Scientist: The target is a DUF5678 domain-containing protein from a candidate division TA06 bacterium, possibly just one domain of it: MAKPTTTKIPGALLDELTAASIDDPKWLAENYSALVRRYPDQFVAVFNKKVVGSHRDISELMRLVDRRLPRVSKLVSTEYLTSKKATVIL

The starting nanobody, numbered sequentially along its chain, is: QVQLVESGGGLVQPGGSLRLSCAASGIDSIPLAMGWYRQAPGKQRELVARSFSNGRTKYADSVKGRFTISRDNDKSTVYLQMNSLKPEDTAVYYCNIEFLDIDIDEFLISWGQGTQVTVSS

The predicted pose of the binder on its target:
């Protein structure tokens, strides 16, 4: 029985990928404090309101994201998460 | 592995209402869209409604104004509220989820088993 099935869908989806990513910069800003606690002193890459990578070096982060998720790598939002911003609006 | 559990189908009189639910589990995935499709006997499966991750929705013309898709992102659950049901809405209703599996970098679609909706007087 394979009634629940999972299949590949090729190239579907620039409009859907764009829709998934368009609010990520706002989401990053709104969730900055929580993200700093999870990923202090490093860059994060976000797609569809999820962290898909982190690294202390932005160039290495983008290499990792591009290798792992090449079809969305141009759509990620990145931000540096500084622990010294504890006095920034909480 | 993503799994979909559908519920809420049944037998209802014309003009009645049903609410379908579909819960997705097994998520290490990035959901892009969730939706409802239906298939009547002897017909091809057709779109009923889709909900995209940014909250936009799309409906088949035949159900606009009568059906409403909604989702609970915290529970990875999509709903279909079906009002003013007609005999031509009789079908097996399937939910699906379109997602990116980041472990294998693949765009995938998973389907539920379907739930029967029968509208008959």
């Amino acid at each position: 029985m394979a009634k629940p099935t999972t299949t590949k869908i090729p190239g579907a989806l620039l409009d859907e990928l764009t829709a998934a990513s368009i609010d990520d910069p706002k989401w990053l800003a709104e969730n900055y404090s929580a993200l700093v606690r999870r990923y202090p002193d490093q860059f994060v890459a976000v797609f569809n309101k999820k962290v898909v990578g982190s690294h202390r070096d932005i160039s290495e982060l983008m290499r990792l994201v591009d290798r792992r998720l090449p079809r969305v790598s141009k759509l990620v939002s990145t931000e540096y998460l500084t622990s010294k911003k504890a006095t920034v609006i909480l | 592995q993503v799994q979909l559990v559908e519920s809420g189908g049944g037998l209802v009189q014309p003009g009645g209402s049903l609410r379908l639910s579909c819960a997705a589990s097994g998520i290490d995935s990035i959901p892009l869209a969730m939706g409802w499709y239906r298939q009547a006997p002897g017909k091809q499966r057709e779109l009923v409604a889709r909900s995209f991750s940014n909250g936009r929705t799309k409906y088949a013309d035949s159900v606009k104004g009568r059906f409403t898709i909604s989702r609970d992102n915290d529970k990875s659950t999509v709903y279909l509220q079906m009002n003013s049901l007609k005999p031509e809405d009789t079908a097996v209703y399937y939910c699906n989820i379109e997602f990116l599996d980041i472990d294998i970098d693949e765009f995938l679609i998973s389907w539920g088993q379907g739930t029967q909706v029968t509208v008959s007087s």

Colleague: Nothing here is measured; the structures and all effects on binding are a model's predictions.

Scientist: The first trial is A33N/R50Y/F107Y, spanning the binder's three CDR loops. The starting template has no reliable pose, so the old residues have no known contacts. Is the binder improved?

Colleague: It appears not; predicted binding worsens. A33N and F107Y add polar groups and R50Y removes a positive charge, but the pose stays uncertain, so no contact explains the decline.

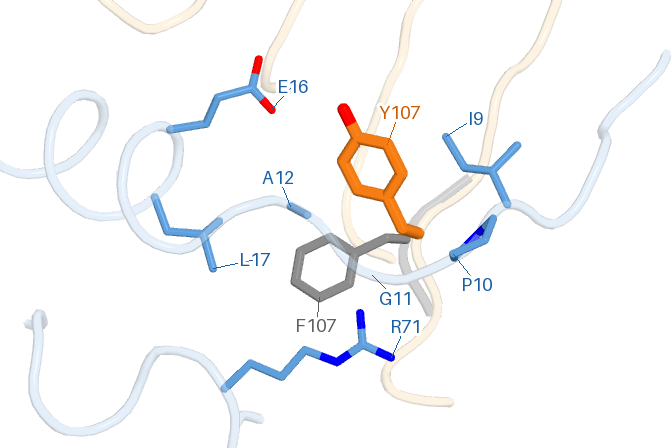
F107Y near target I9, E16, L17 and R71, with the old side chain gray, the new one orange and target residues blue, as in every close-up. Here and below, any dashes link polar atoms that lie close in one sampled model; only those that persist from model to model count as bonds in the text.

Scientist: Were the binder to carry P31K/L32Y in CDR1, where neither old residue has an established partner, how would it fare?

Colleague: Likely worse than the template. A rigid proline becomes a flexible, charged lysine, and a leucine becomes a larger aromatic. With no dependable pose, neither mutation can be singled out.

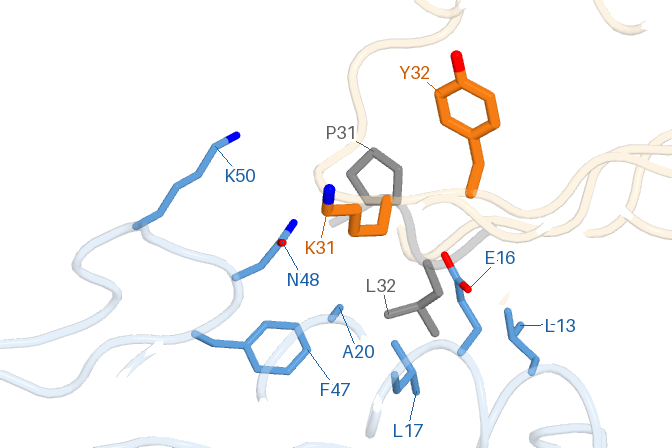
P31K/L32Y with target L13, L17, F47 and N48.

Scientist: L108D changes a CDR3 leucine whose contacts are also unknown. Is that a stronger or weaker binder?

Colleague: Weaker, by prediction. The variant has no trustworthy pose either, but this lone mutation suggests that a short acid is a poor substitute for a hydrophobic side chain here.

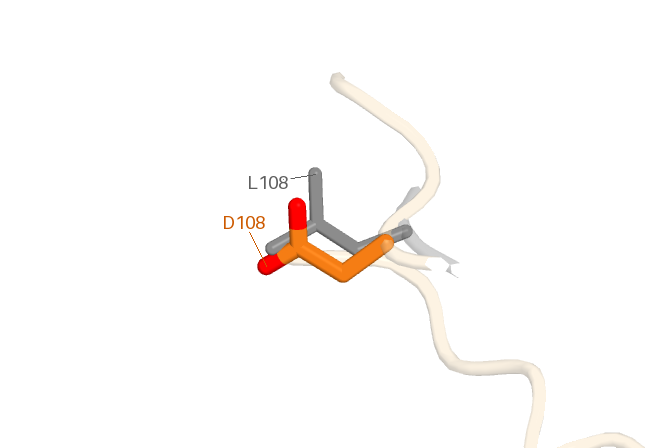
L108D, with the old binder laid onto the new pose and no target residue close enough to draw.

Scientist: Does P31E/F52R/I102Q cost us anything? It changes a residue in each CDR, none with a defined contact.

Colleague: Yes, it is predicted to lose binding. Nonpolar side chains all become charged or polar, which could remove useful packing surface, though the unsettled pose can't confirm that.

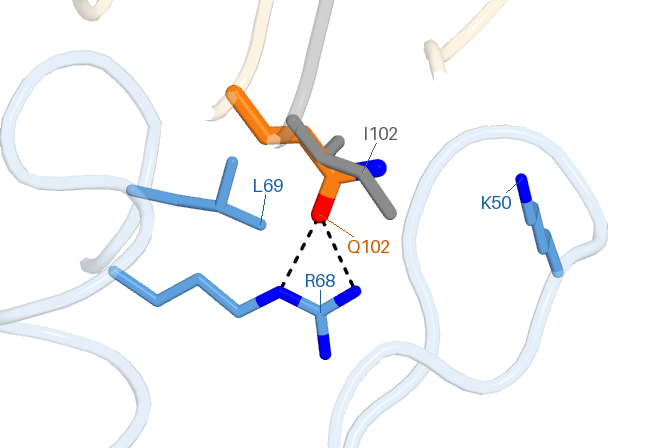
I102Q with target K50, R68 and L69.

Scientist: Can you tell me whether I30Q/F107E improves affinity? What these CDR1 and CDR3 residues touch in the template is unresolved.

Colleague: No, predicted affinity drops. Again hydrophobic residues give way to polar ones, which are costlier to bury, but there is no clear pose to show which matters.

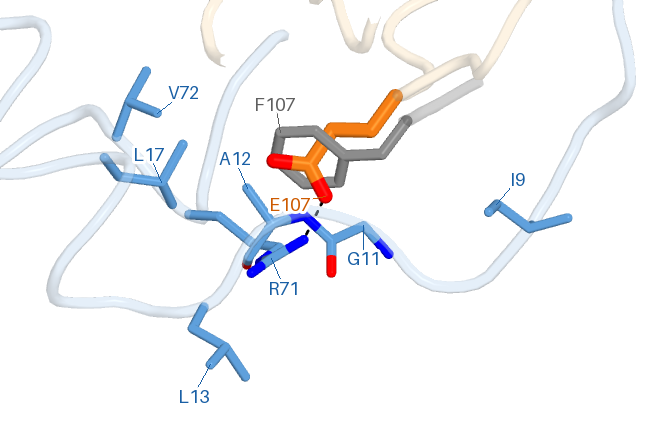
F107E with target I9, L13, L17, R71 and V72.

Scientist: S110, at the end of CDR3, has no assigned partner. Does S110I hold the target as well?

Colleague: Yes, about as well in the model. Trading a small hydroxyl for a branched hydrocarbon brings no evident benefit, and the placement remains uncertain.

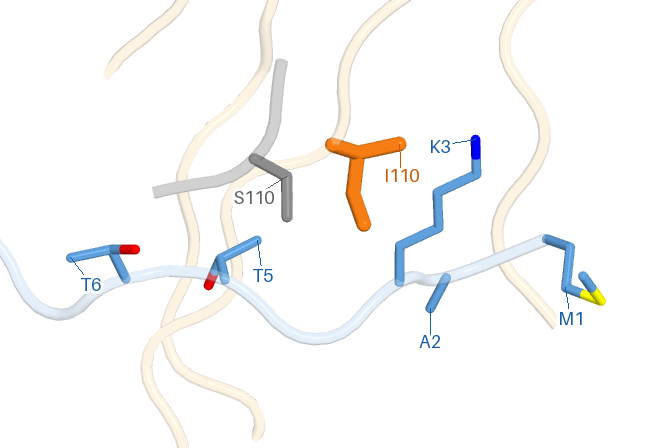
S110I with target A2, K3, T5 and T6.

Scientist: Is the binder improved by P31Y/E106D/S110Q, at CDR1 and CDR3 positions with no settled contacts?

Colleague: It appears not; computed binding worsens. The variant gains a ring, shortens an acid and lengthens a polar side chain, without finding a credible pose that would say why it suffers.

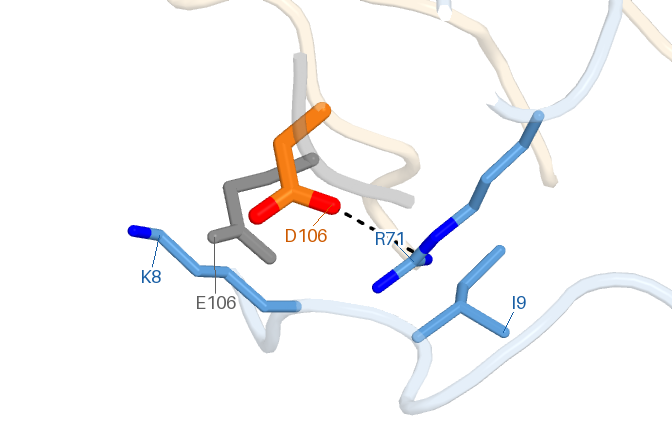
E106D with target K8, I9 and R71.

Scientist: How would it fare with F99N? That CDR3 phenylalanine has no known partner.

Colleague: Likely on par with the template. Replacing a large ring with a small amide seems tolerated, although that says little while the binder's position is still in doubt.

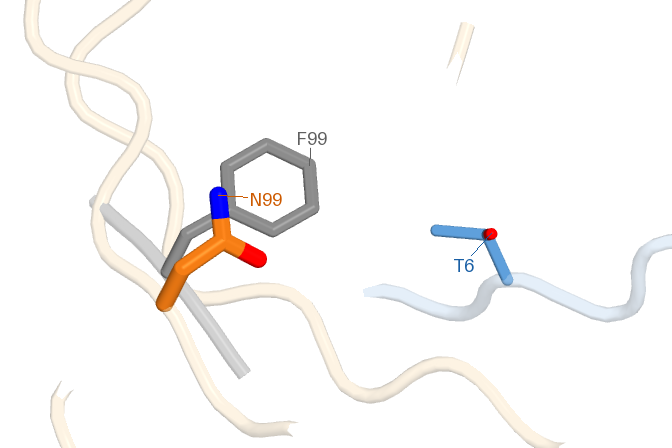
F99N with target T6.

Scientist: Is L32D stronger or weaker? The CDR1 leucine's contacts remain undefined.

Colleague: Weaker, the model says, and still without a convincing pose. Since this is the only mutation, I infer that the position suits leucine better than a small, charged residue.

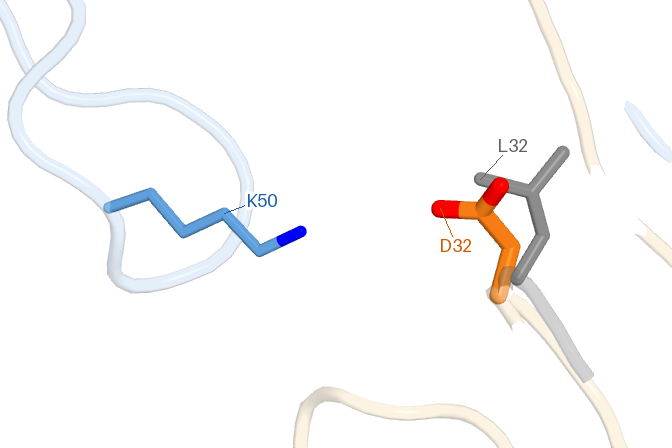
L32D near target K50, with the old binder laid onto the new pose.

Scientist: Does S53T/E98Y/I109V cost anything? S53 is in CDR2 and the others are in CDR3, all without reliable contacts.

Colleague: No, it gains greatly in predicted binding, and a well-defined pose appears. Binder T53 hydrogen-bonds to target N48 and makes a backbone hydrogen bond to K49. Binder Y98 rests on target I9 and the helix residues L13 and L17. Binder V109 also touches I9 and pairs backbone to backbone with T7, in a target strand.

That hydrophobic patch plausibly suits an aromatic ring much better than a charged glutamate, but the mutations arrive together, so the credit is shared. This becomes the template.

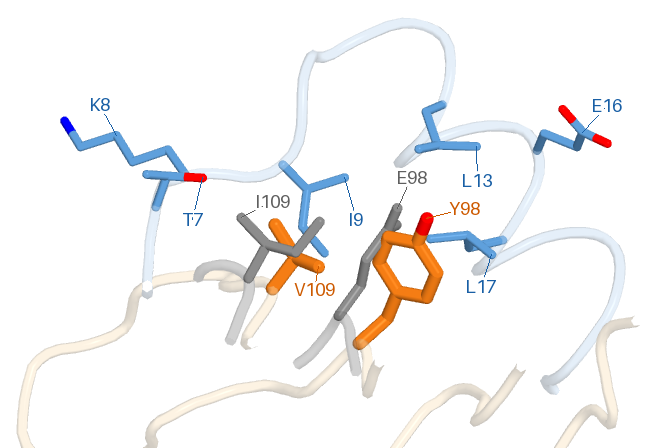
E98Y and I109V with target T7, I9, L13 and L17.

Scientist: Does D28T/P31E, in CDR1, improve affinity? Binder D28 has no persistent contact, while P31 makes a backbone hydrogen bond to target N48.

Colleague: Yes, predicted affinity improves, and both mutations join the template. Binder T28 still makes no lasting contact and E31 keeps the same backbone bond, so the contacts don't explain the gain. P31E was also in an earlier combination that fared worse, so it isn't a benefit in every setting.

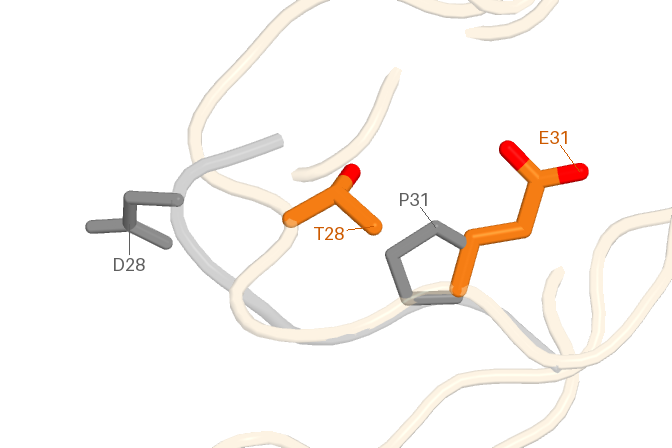
D28T/P31E, with no target residue close enough to draw.

Scientist: Binder L100, in CDR3, lies against target F47 and V72. Does L100F hold on as well?

Colleague: Yes, and even better in the prediction. F100 keeps those partners and reaches target L69, while binder F107 picks up target T18. The larger ring probably fills this hydrophobic surface more completely. L100F is carried forward.

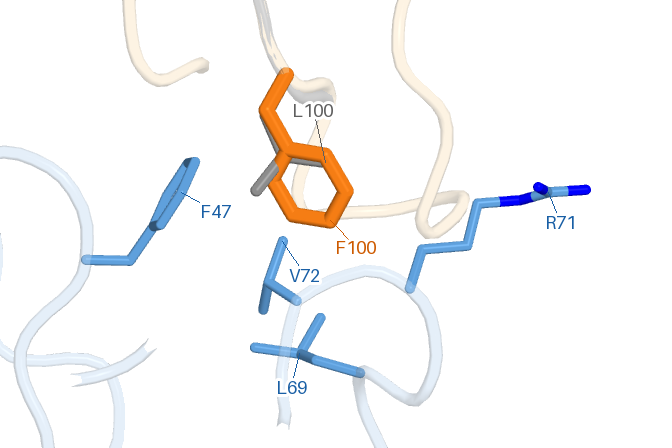
L100F with target F47, L69, R71 and V72.

Scientist: Is the binder improved by Y98M? Its CDR3 tyrosine currently covers target I9, L13 and L17.

Colleague: It appears not; predicted binding worsens. Methionine touches the same residues, and binder I30 even adds target N48, so the list of partners doesn't account for it. A broad, rigid ring may cover the patch better than a thin, flexible chain. The template keeps Y98.

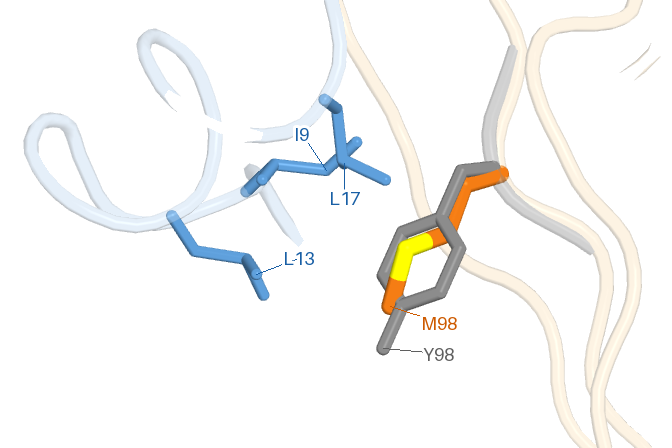
Y98M with target I9, L13 and L17.

Scientist: How would K58P/L108Q fare? Binder K58, in CDR2, forms a salt bridge with target E16, and L108, in CDR3, leans on target T6 and K8.

Colleague: Likely worse than the template. P58 makes no stable contact, and Q108 only grazes target P4. Binder N54 also loses its hydrogen bond to the backbone of target S21, though binder I30 gains target N48. Losing either the charge pair or the packing along the strand could be responsible. The earlier L108D result is consistent with a need for hydrophobic bulk at 108.

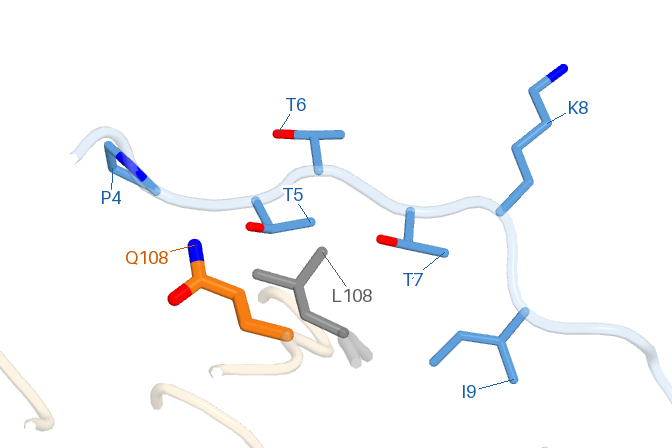
L108Q with target P4, T6 and K8.

Scientist: Binder I102, in CDR3, sits against target R68 and L69. Is I102E stronger or weaker?

Colleague: Neither; it is predicted to be about on par. E102 forms salt bridges with target K50 and R68 in place of the packing. Those may only repay the lost hydrophobic contact and the cost of stripping water from the charges. The template retains isoleucine.

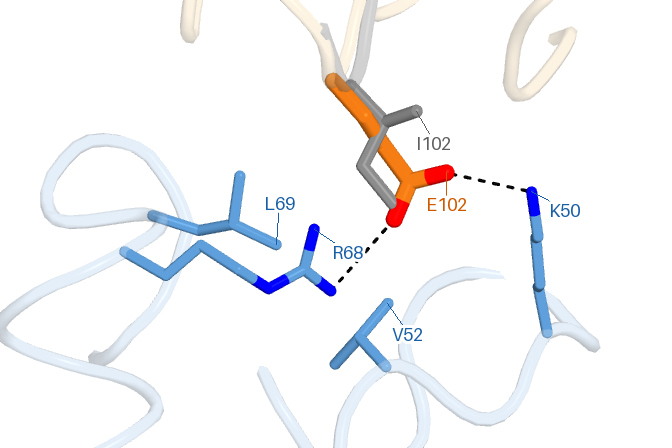
I102E with target K50, V52, R68 and L69.

Scientist: Does R50L/F107M/V109H cost anything? Binder R50, in CDR2, touches target L17. In CDR3, F107 pairs its backbone with target I9 and nestles among I9, L14, T18, F47, R71 and V72. Binder V109 contacts I9 and pairs its backbone with T7.

Colleague: Yes, the predicted loss is large. L50 merely brushes target L13, M107 keeps only L14 and T18, and H109 just skims T5 and T6. The backbone pairing with T7 and I9 is gone.

Elsewhere, binder F52 shifts from target A20 and S21 to E16, and binder N54 loses its bond to the A20 backbone. Binder I30 and L32 gain target N48 and L17, respectively. I suspect that disrupting CDR3's hold on the strand and hydrophobic surface shifts the whole binder, but no single mutation can be blamed. The template stands.

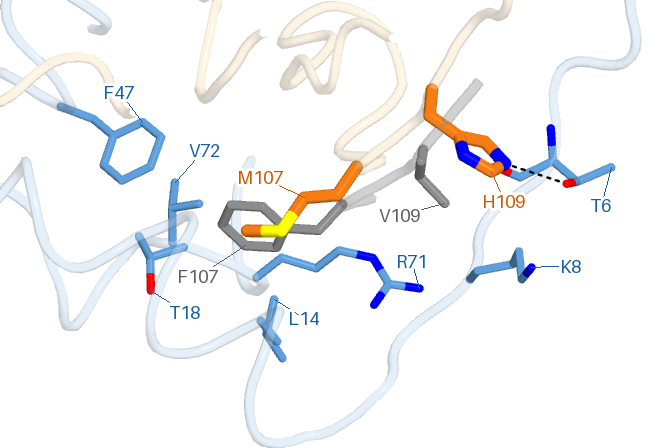
F107M and V109H with target T6, L14, T18, F47 and V72.

Scientist: Does I30V/R56S/Y98Q improve affinity? Binder I30, in CDR1, contacts target F47 and K50. Binder R56, in CDR2, hydrogen-bonds to the backbone of target A20, and Y98 covers target I9, L13 and L17.

Colleague: No, predicted affinity drops sharply. V30 keeps its partners and adds target N48, but S56 has no consistent contact and Q98 loses target L13. Binder R50 moves from target L17 to L13, F52 leaves A20 and S21 for E16, and binder L32 gains L17.

Serine is probably too short to replace the arginine, and a polar glutamine on the hydrophobic patch fits poorly with what Y98M suggested. Their separate effects are unknown, and none of these mutations is kept.

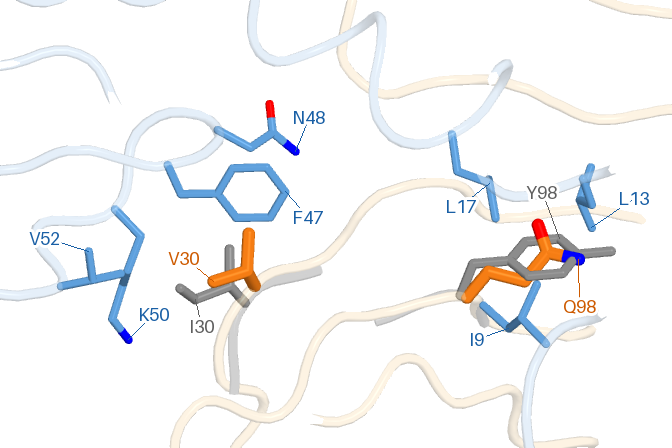
I30V and Y98Q with target I9, L13, L17, F47, N48 and K50.

Scientist: Which design is best overall?

Colleague: The one carrying D28T/P31E/S53T/E98Y/L100F/I109V, which has a well-defined modelled interface and is predicted to bind far better than the start: QVQLVESGGGLVQPGGSLRLSCAASGITSIELAMGWYRQAPGKQRELVARSFTNGRTKYADSVKGRFTISRDNDKSTVYLQMNSLKPEDTAVYYCNIYFFDIDIDEFLVSWGQGTQVTVSS

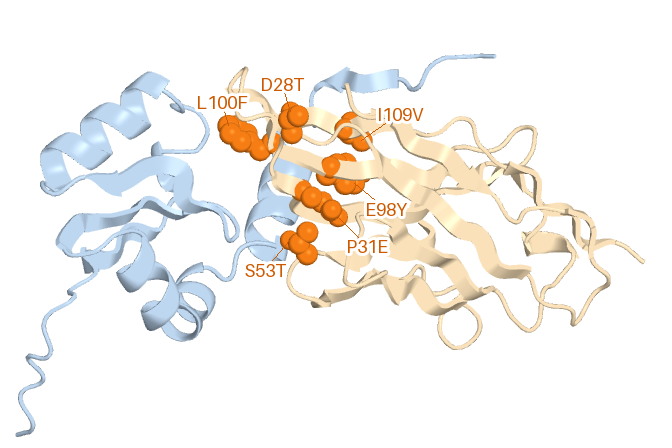
The whole final complex, with the target pale blue, the binder pale orange and the side chains that differ from the start as orange spheres.

Scientist: What does this target want from a binder?

Colleague: The predictions favor aromatic side chains in CDR3 over its hydrophobic surfaces: Y98 on target I9, L13 and L17, F100 on F47, L69 and V72, and F107 among I9, L14, T18, F47 and V72. Single mutations support the rings at 98 and 100, while the case for 107 rests on its contacts and on combined mutations.

They also favor CDR3 running along the target's N-terminal strand. Binder F107, V109 and framework W111 pair backbones with target I9, T7 and T5, with hydrophobic L108 alongside. In CDR1, binder I30 and L32 supply nonpolar packing on target F47, and in CDR2, F52 lies on the helix at L17, A20 and S21.

Polar residues complete the modelled fit. Binder T53 hydrogen-bonds to target S21 and N48, while N54 and R56 reach the helix backbone around A20. Binder K58 and E106 form salt bridges with target E16 and R71. Position 102 accepts isoleucine or glutamate about equally.

The predictions argue against aspartate at binder 32 or 108, giving up the ring at 98, and combinations that break the backbone pairing or remove the long basic side chains of CDR2.